Q: The target is the bacterial chaperone NapD: MKQQTEMEYHVTSLVVHAAPGTLEAVTTAIQALEGAEVHASSPEGKLVVTLEGESQGEILDNVEAINRLPGILSSSLIYHQVDSEPVSQTKEIKSEETP

The starting design is an 81-residue minibinder: SDDDAALTLKIFLVVAKKYISSREGIKEEVKRLFKEYLREQYPEGEIKEALKRIKKLVDYIDESEEDREIAKEVLEELINQ

This is the structural model for those sequences.
Amino acid sequence: MKQQTEMEYHVTSLVVHAAPGTLEAVTTAIQALEGAEVHASSPEGKLVVTLEGESQGEILDNVEAINRLPGILSSSLIYHQVDSEPVSQTKEIKSEETP
Amino acid sequence: SDDDAALTLKIFLVVAKKYISSREGIKEEVKRLFKEYLREQYPEGEIKEALKRIKKLVDYIDESEEDREIAKEVLEELINQ
């Protein structure tokens, strides 16, 4: 699978609230998910989490996985962004082939 | 909630750092995003007092010192605008 001329990059940010006593286990479980990262935590058991992936489906799979974790009280989507690299990279290749 | 607001500020910082390389640019983008968030989440007359409460909460978030300092600068600038 070659995607050298096209990059699609989805970033979704969540606040995840976990029950007291489950915070360490929830953090570990989230960090085991591909494309997931925990960036901050609060004393109330809320976590700042980002989910990254090449498709909306990968993001949604991770959201579902998080929501199913034992101890999750709530999760809130705060911000999401899709970065698409221009397909004009193929135009560059065409220019090199057409002197 | 104030807790949610403090964590949302962190989210804007994390996201901005993925796409902006300069510290000043990151701070300006976070300030822009957070100002809009506050107007949606708080009554206009309560925003300044909310900012002061949020600033205190930032000290208790487990995060990098650099991120905490940028967050505090954003909050100070919004309080003093």

How does it sit on the target?

A: All structures and outcomes here come from computer prediction, not laboratory measurement. The binder lays its first helix across NapD's strands. Binder L7 rests against target V15, S42, K46 and V48, and binder I11 against target S13, V48 and I78. Salt bridges join binder D4 to target K46 and binder K18 to target E52. In a binder loop, D62 makes a backbone-to-backbone hydrogen bond with target S41. Each step mutates the template, meaning the best design so far.

Q: If Y19F goes into the binder's first helix, is the complex more or less stable?

A: It is predicted to be about equally stable, so the template stays. Tyrosine touches target Q81, while the ring without its hydroxyl also reaches Y9, V11 and D83. Binder D62 loses its bond to target S41, which may offset that packing.

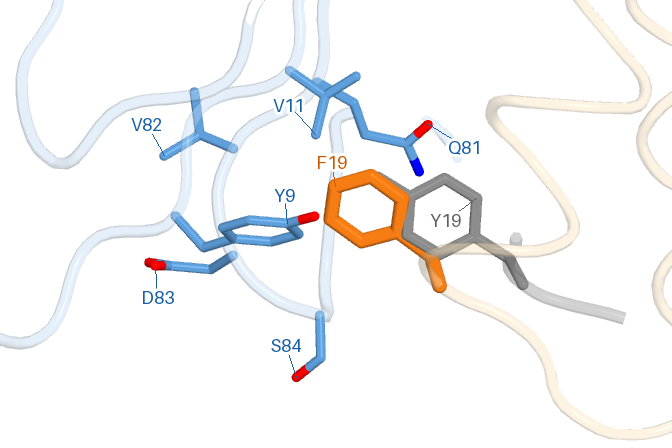
Y19F, with the old side chain gray, the new one orange, and target residues including Y9, V11, Q81 and D83 blue. Only one of the repeated predictions is pictured each time, with dashes for its possible hydrogen bonds; a bond that most other predictions lack is treated as absent in the text.

Q: Does K18F, next door, count as a gain-of-binding mutation?

A: No, it is predicted to lose binding, and K18 stays. Lysine lies against target V11 and pairs with E52, whereas phenylalanine cannot be placed reliably. An uncharged ring cannot form that salt bridge, a plausible cause.

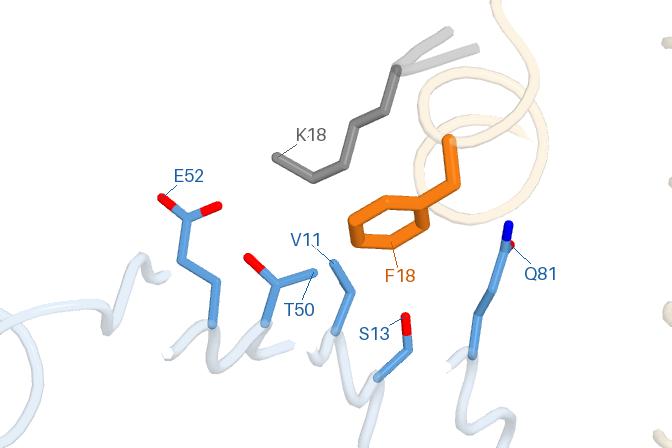
K18F beside target V11, T50 and E52.

Q: Is Y19H worth keeping for binding?

A: Yes, predicted binding improves, and this becomes the template. Histidine only grazes target Q81, where tyrosine packs against it, and binder T8 loses contact with target I78. These contacts do not explain the gain.

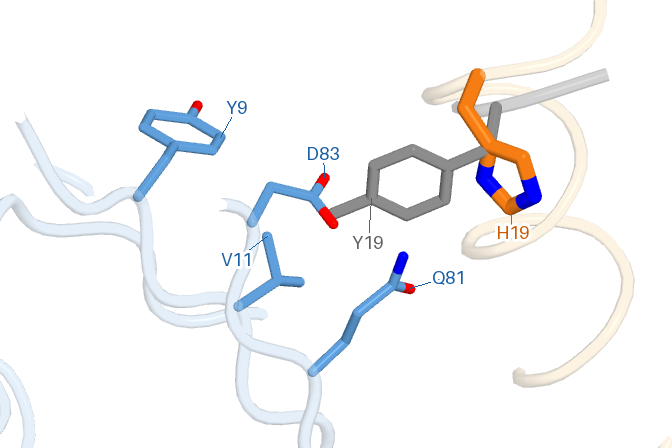
Y19H near target Y9, V11, Q81 and D83.

Q: Should I expect D3P and F12I together to boost binding?

A: No, expect a steep decline, so neither is kept. In the template's first helix, D3 sits near the like-charged target E44 and F12 leans on target Y79. The variant has no dependable pose. Proline may disturb the helix, or isoleucine may poorly replace the aromatic ring, but this step cannot separate them.

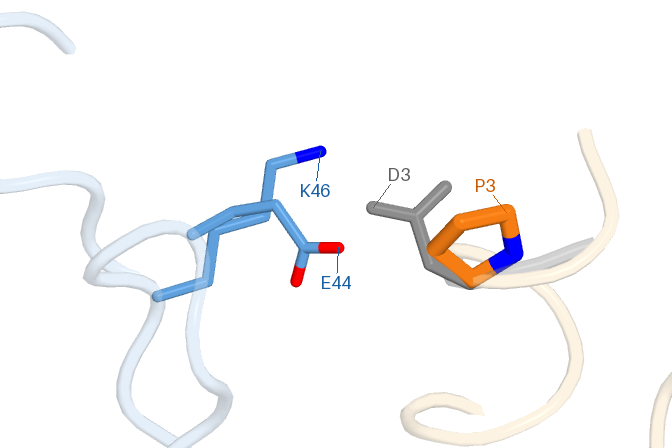
D3P laid onto the earlier design's pose, near target E44 and K46.

Q: With E63R in the binder's loop, is the complex more or less stable?

A: Less stable in the prediction, so E63 remains. Glutamate rests on target A40, while arginine's position is uncertain. A longer, positive side chain may suit this spot poorly, though no lost salt bridge accounts for it.

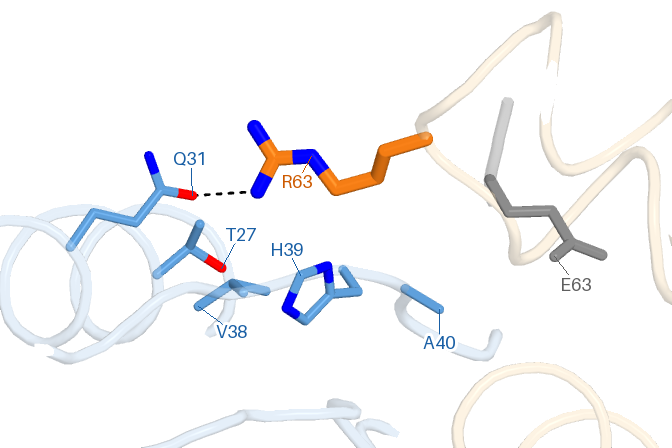
E63R near target V38, H39 and A40.

Q: Is K10I a gain-of-binding mutation?

A: Yes, it gains predicted binding and joins the template. From the first helix, lysine touches target H39, A40 and V48, while isoleucine touches just V48. A compact nonpolar side chain probably suits that valine better than a flexible, charged one.

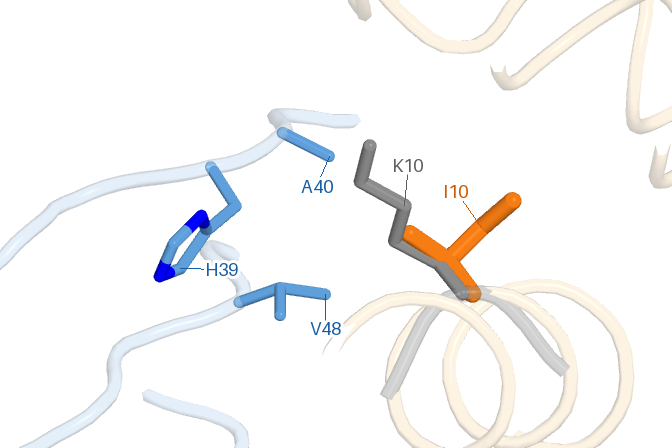
K10I with target H39, A40 and V48.

Q: Would I61S be worth adopting?

A: No, computed binding falls sharply, and I61 is retained. This loop isoleucine only brushes target A40 and S41, and the serine variant cannot be positioned with confidence. Such light contact hardly explains the loss; perhaps the hydrophobic side chain holds the binder's loop in shape.

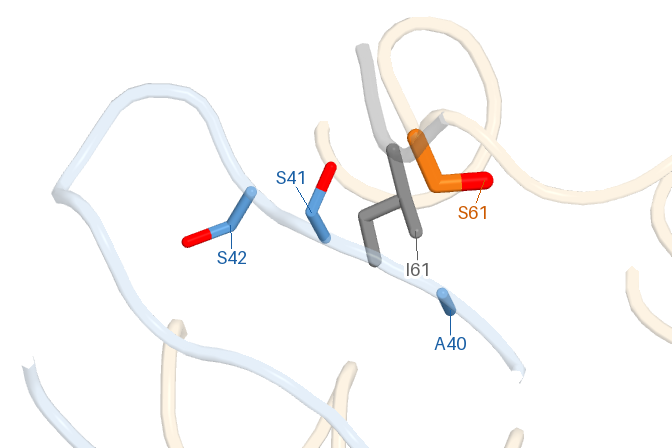
I61S laid onto the earlier design's pose, by target A40, S41 and S42.

Q: Is a boost likely from L7F with D62P?

A: No, expect a large drop, and both are left out. Binder L7 nestles among target V15, S42, K46 and V48, and binder D62 bonds to target S41, but neither replacement has a reliable placement. Phenylalanine may be too bulky, and proline restricts the backbone and lacks an amide hydrogen. Either or both could be responsible.

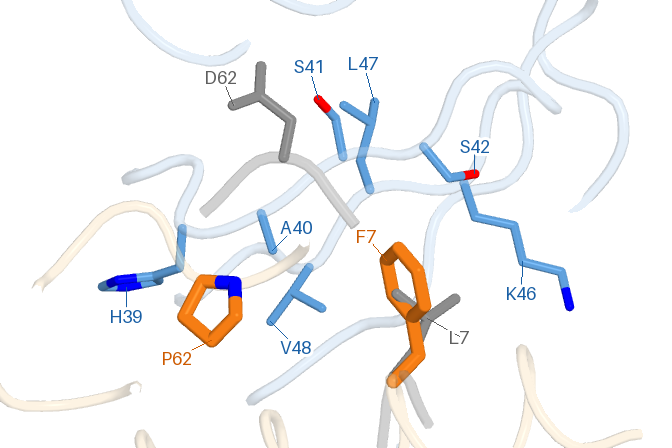
L7F and D62P with target S41, S42, K46 and V48.

Q: Does D62K make the complex more or less stable?

A: Modelled stability is about the same, and the template keeps D62. Lysine makes the same bond to target S41 as aspartate. That bond runs between backbones, which probably explains why reversing the charge matters little.

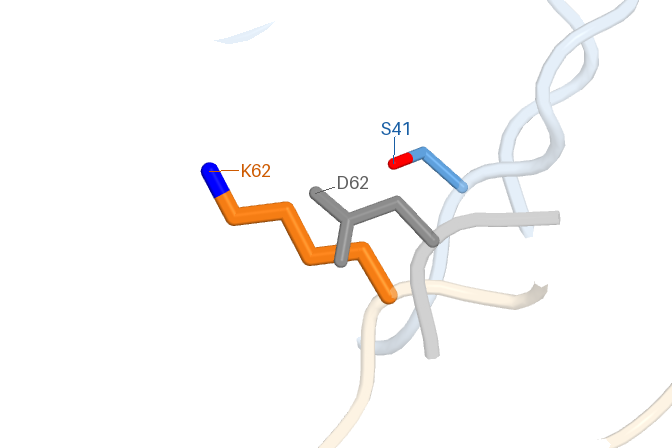
D62K beside target S41.

Q: Should L7I be considered a gain-of-binding variant?

A: No, it loses predicted binding, so leucine stays. Isoleucine keeps target V15 and V48 but gives up S42 and K46, and binder I11 comes away from target S13. The two residues are equal in size, so leucine's shape, branching farther from the backbone, seems to matter.

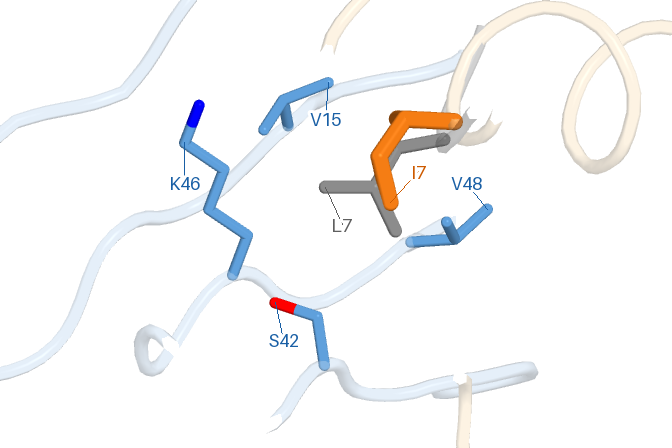
L7I among target V15, S42, K46 and V48.

Q: And is the opposite swap, I10L, worth keeping?

A: No, binding is predicted to decline, and I10 remains. Isoleucine presses on target V48, whereas leucine loses that contact and only skims A40. Being hydrophobic is apparently not enough if the side chain misses the valine.

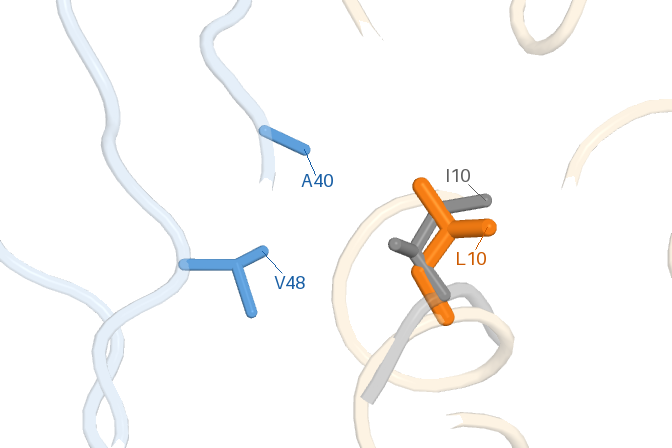
I10L near target A40 and V48.

Q: Should I expect D62V to boost binding?

A: No, expect a decline, so the template is unchanged. Valine lightly touches target H39 and A40, and the bond to target S41 passes from binder position 62 to I61. Binder E63 gains a backbone bond to target H39, while binder Y60 leaves target P43. The loop seems to slide along the strand, though that alone need not cause the loss.

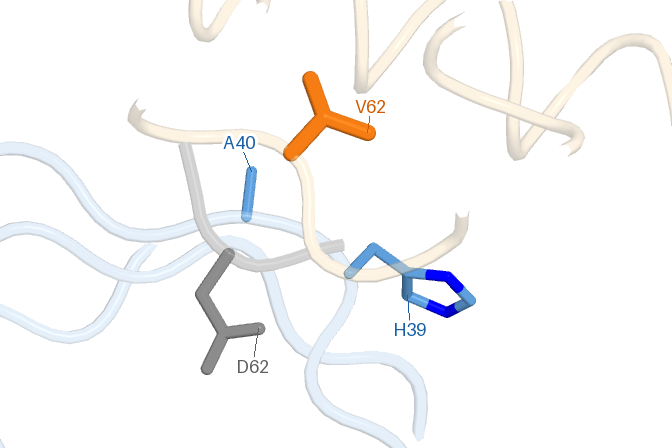
D62V by target H39 and A40, with the old binder laid onto the new pose.

Q: If H19F and Y60E go in together, is the complex more or less stable?

A: More stable, by prediction, and both enter the template. H19 has no consistent contact, but F19 lies against target Y9, V11 and Q81. In the third helix, E60 touches target P43 as tyrosine does. Binder K18 adds a salt bridge to target E37 and packing against T50. The ring's contacts may help, but phenylalanine is neutral against tyrosine in the starting design, so neither mutation can take the credit alone.

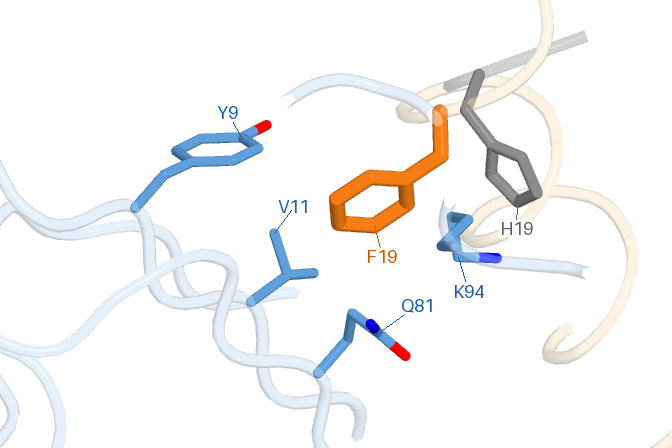
H19F with target Y9, V11 and Q81.

Q: Does I11A count as a gain-of-binding mutation?

A: Yes, the predicted gain is large, and it is carried forward. Isoleucine contacts target S13, V48 and I78. Alanine keeps I78, and its backbone hydrogen-bonds to S13. Binder L7, F12 and V14 also pick up target S42, I78 and T50, respectively. A small side chain in the middle of the interface probably lets the helix settle closer to the strands.

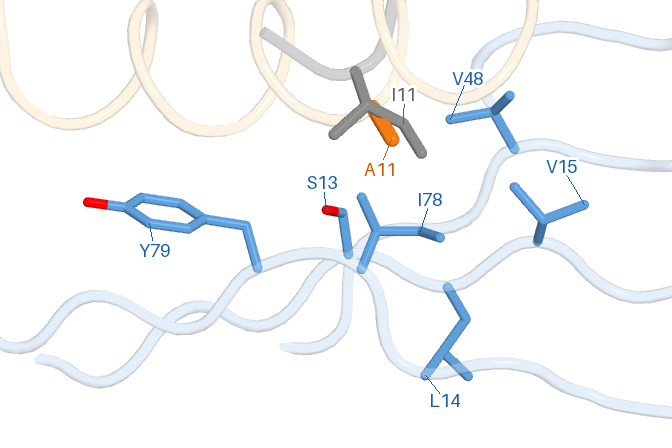
I11A facing target S13, V48 and I78.

Q: Is the binder mutation V15T worth adopting?

A: Not especially; computed binding barely changes, and valine stays. Both side chains reach from the first helix to target V11 and Y79. Threonine replaces valine's packing against target S13 with a hydrogen bond, but binder A11 loses its own bond to that serine, so the changes may cancel.

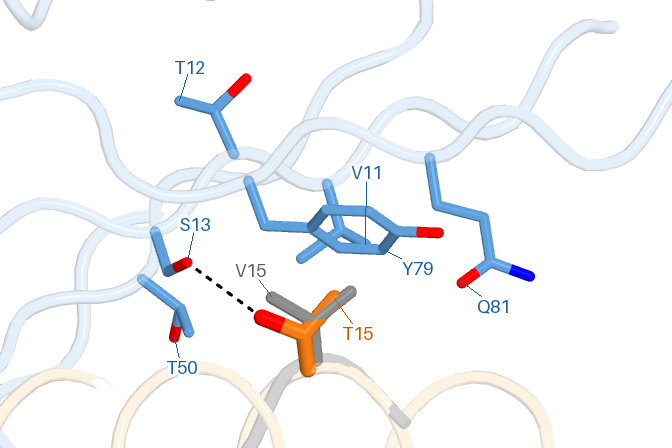
Binder V15T near target V11, S13 and Y79.

Q: Is D62A likely to boost binding?

A: No, expect no real change, so D62 stays. Alanine grazes target H39 and A40, and binder I61 takes over the bond to target S41. Binder L7 and E63 lose target S42 and A40, respectively. D62V moves the same bond, so its decline may reflect valine's branching or the different template.

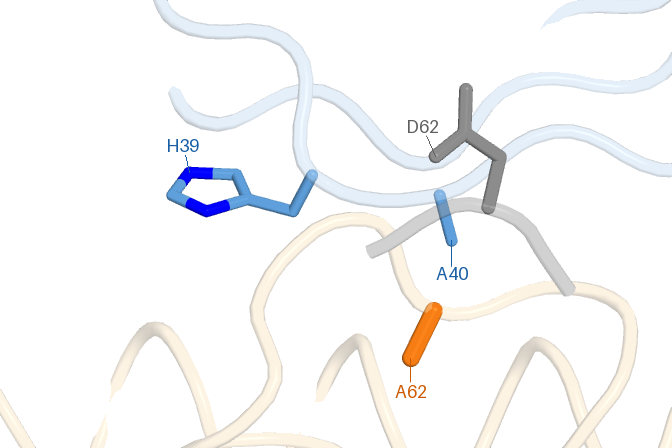
D62A by target H39 and A40, with the old binder laid onto the new pose.

Q: With V15T and E63M both in the binder, is the complex more or less stable?

A: About equally stable in the model, and neither is adopted. Threonine again bonds to target S13 in place of binder A11, and methionine rests on target A40 as glutamate does. Target S42 gains binder I61 and loses binder L7. Since V15T alone is neutral, position 63 appears not to need its negative charge.

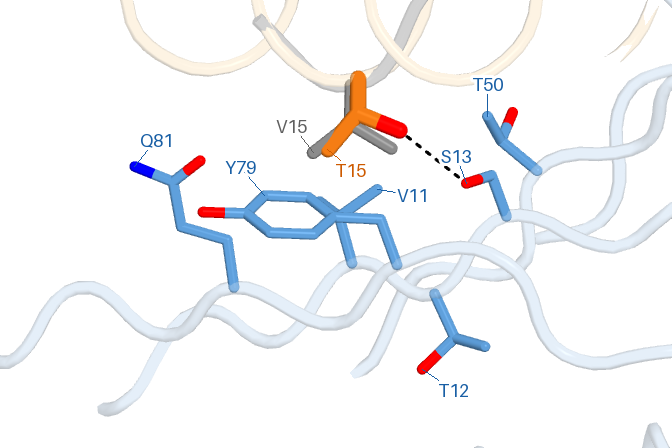
Binder V15T with target V11, T12, S13 and Y79.

Q: Is V15L in the binder a gain-of-binding variant?

A: No, its predicted effect is neutral, and the template stands. Leucine keeps valine's contacts with target V11, S13 and Y79 and adds T12 and H80. There seems to be room for a larger side chain, but no reward for it.

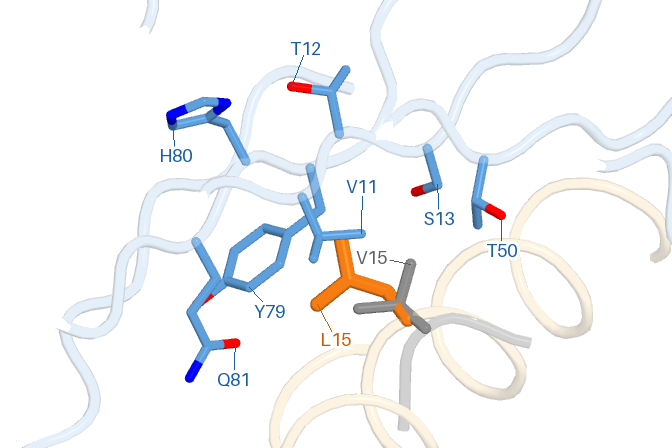
Binder V15L among target V11, T12, S13, Y79 and H80.

Q: Which design comes out best overall?

A: The one carrying K10I, I11A, Y19F and Y60E, predicted to bind far better than the start, with a confidently modelled interface.

Its sequence is: SDDDAALTLIAFLVVAKKFISSREGIKEEVKRLFKEYLREQYPEGEIKEALKRIKKLVDEIDESEEDREIAKEVLEELINQ

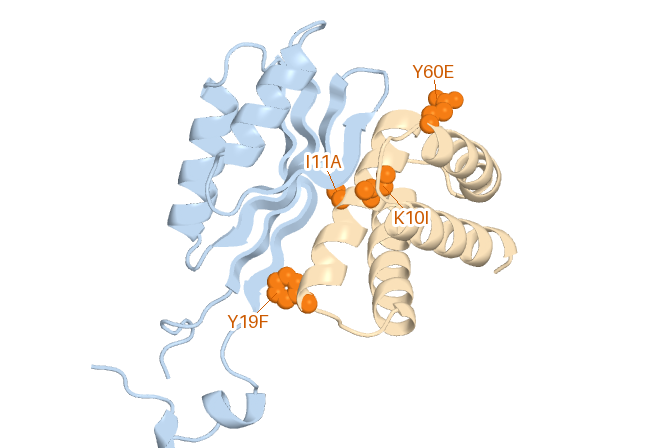
The whole final complex, with the target pale blue, the binder pale orange, and side chains that differ from the start as orange spheres.

Q: So what does this target want from a binder?

A: The predictions favor a helix whose nonpolar face fits closely against NapD's strands. That means leucine at binder position 7, isoleucine at 10 against target V48, and a small residue, alanine, at 11 beside target S13. Lysine suits position 18, pairing with target E37 and E52. Phenylalanines at 12 and 19 cover the target patches around Y79 and Y9, though their separate contributions are uncertain, as is that of binder E60. Binder position 15 accepts valine, threonine or leucine.

In the binder's loop, they favor isoleucine at 61 and a backbone bond to target S41, with aspartate, lysine or alanine tolerated at 62. They count against isoleucine at 7 or 11, lysine or leucine at 10, phenylalanine at 18, serine at 61, valine at 62, arginine at 63 and both proline-containing pairs. On this surface, predicted binding seems to depend more on the shape of each side chain than on adding bulk.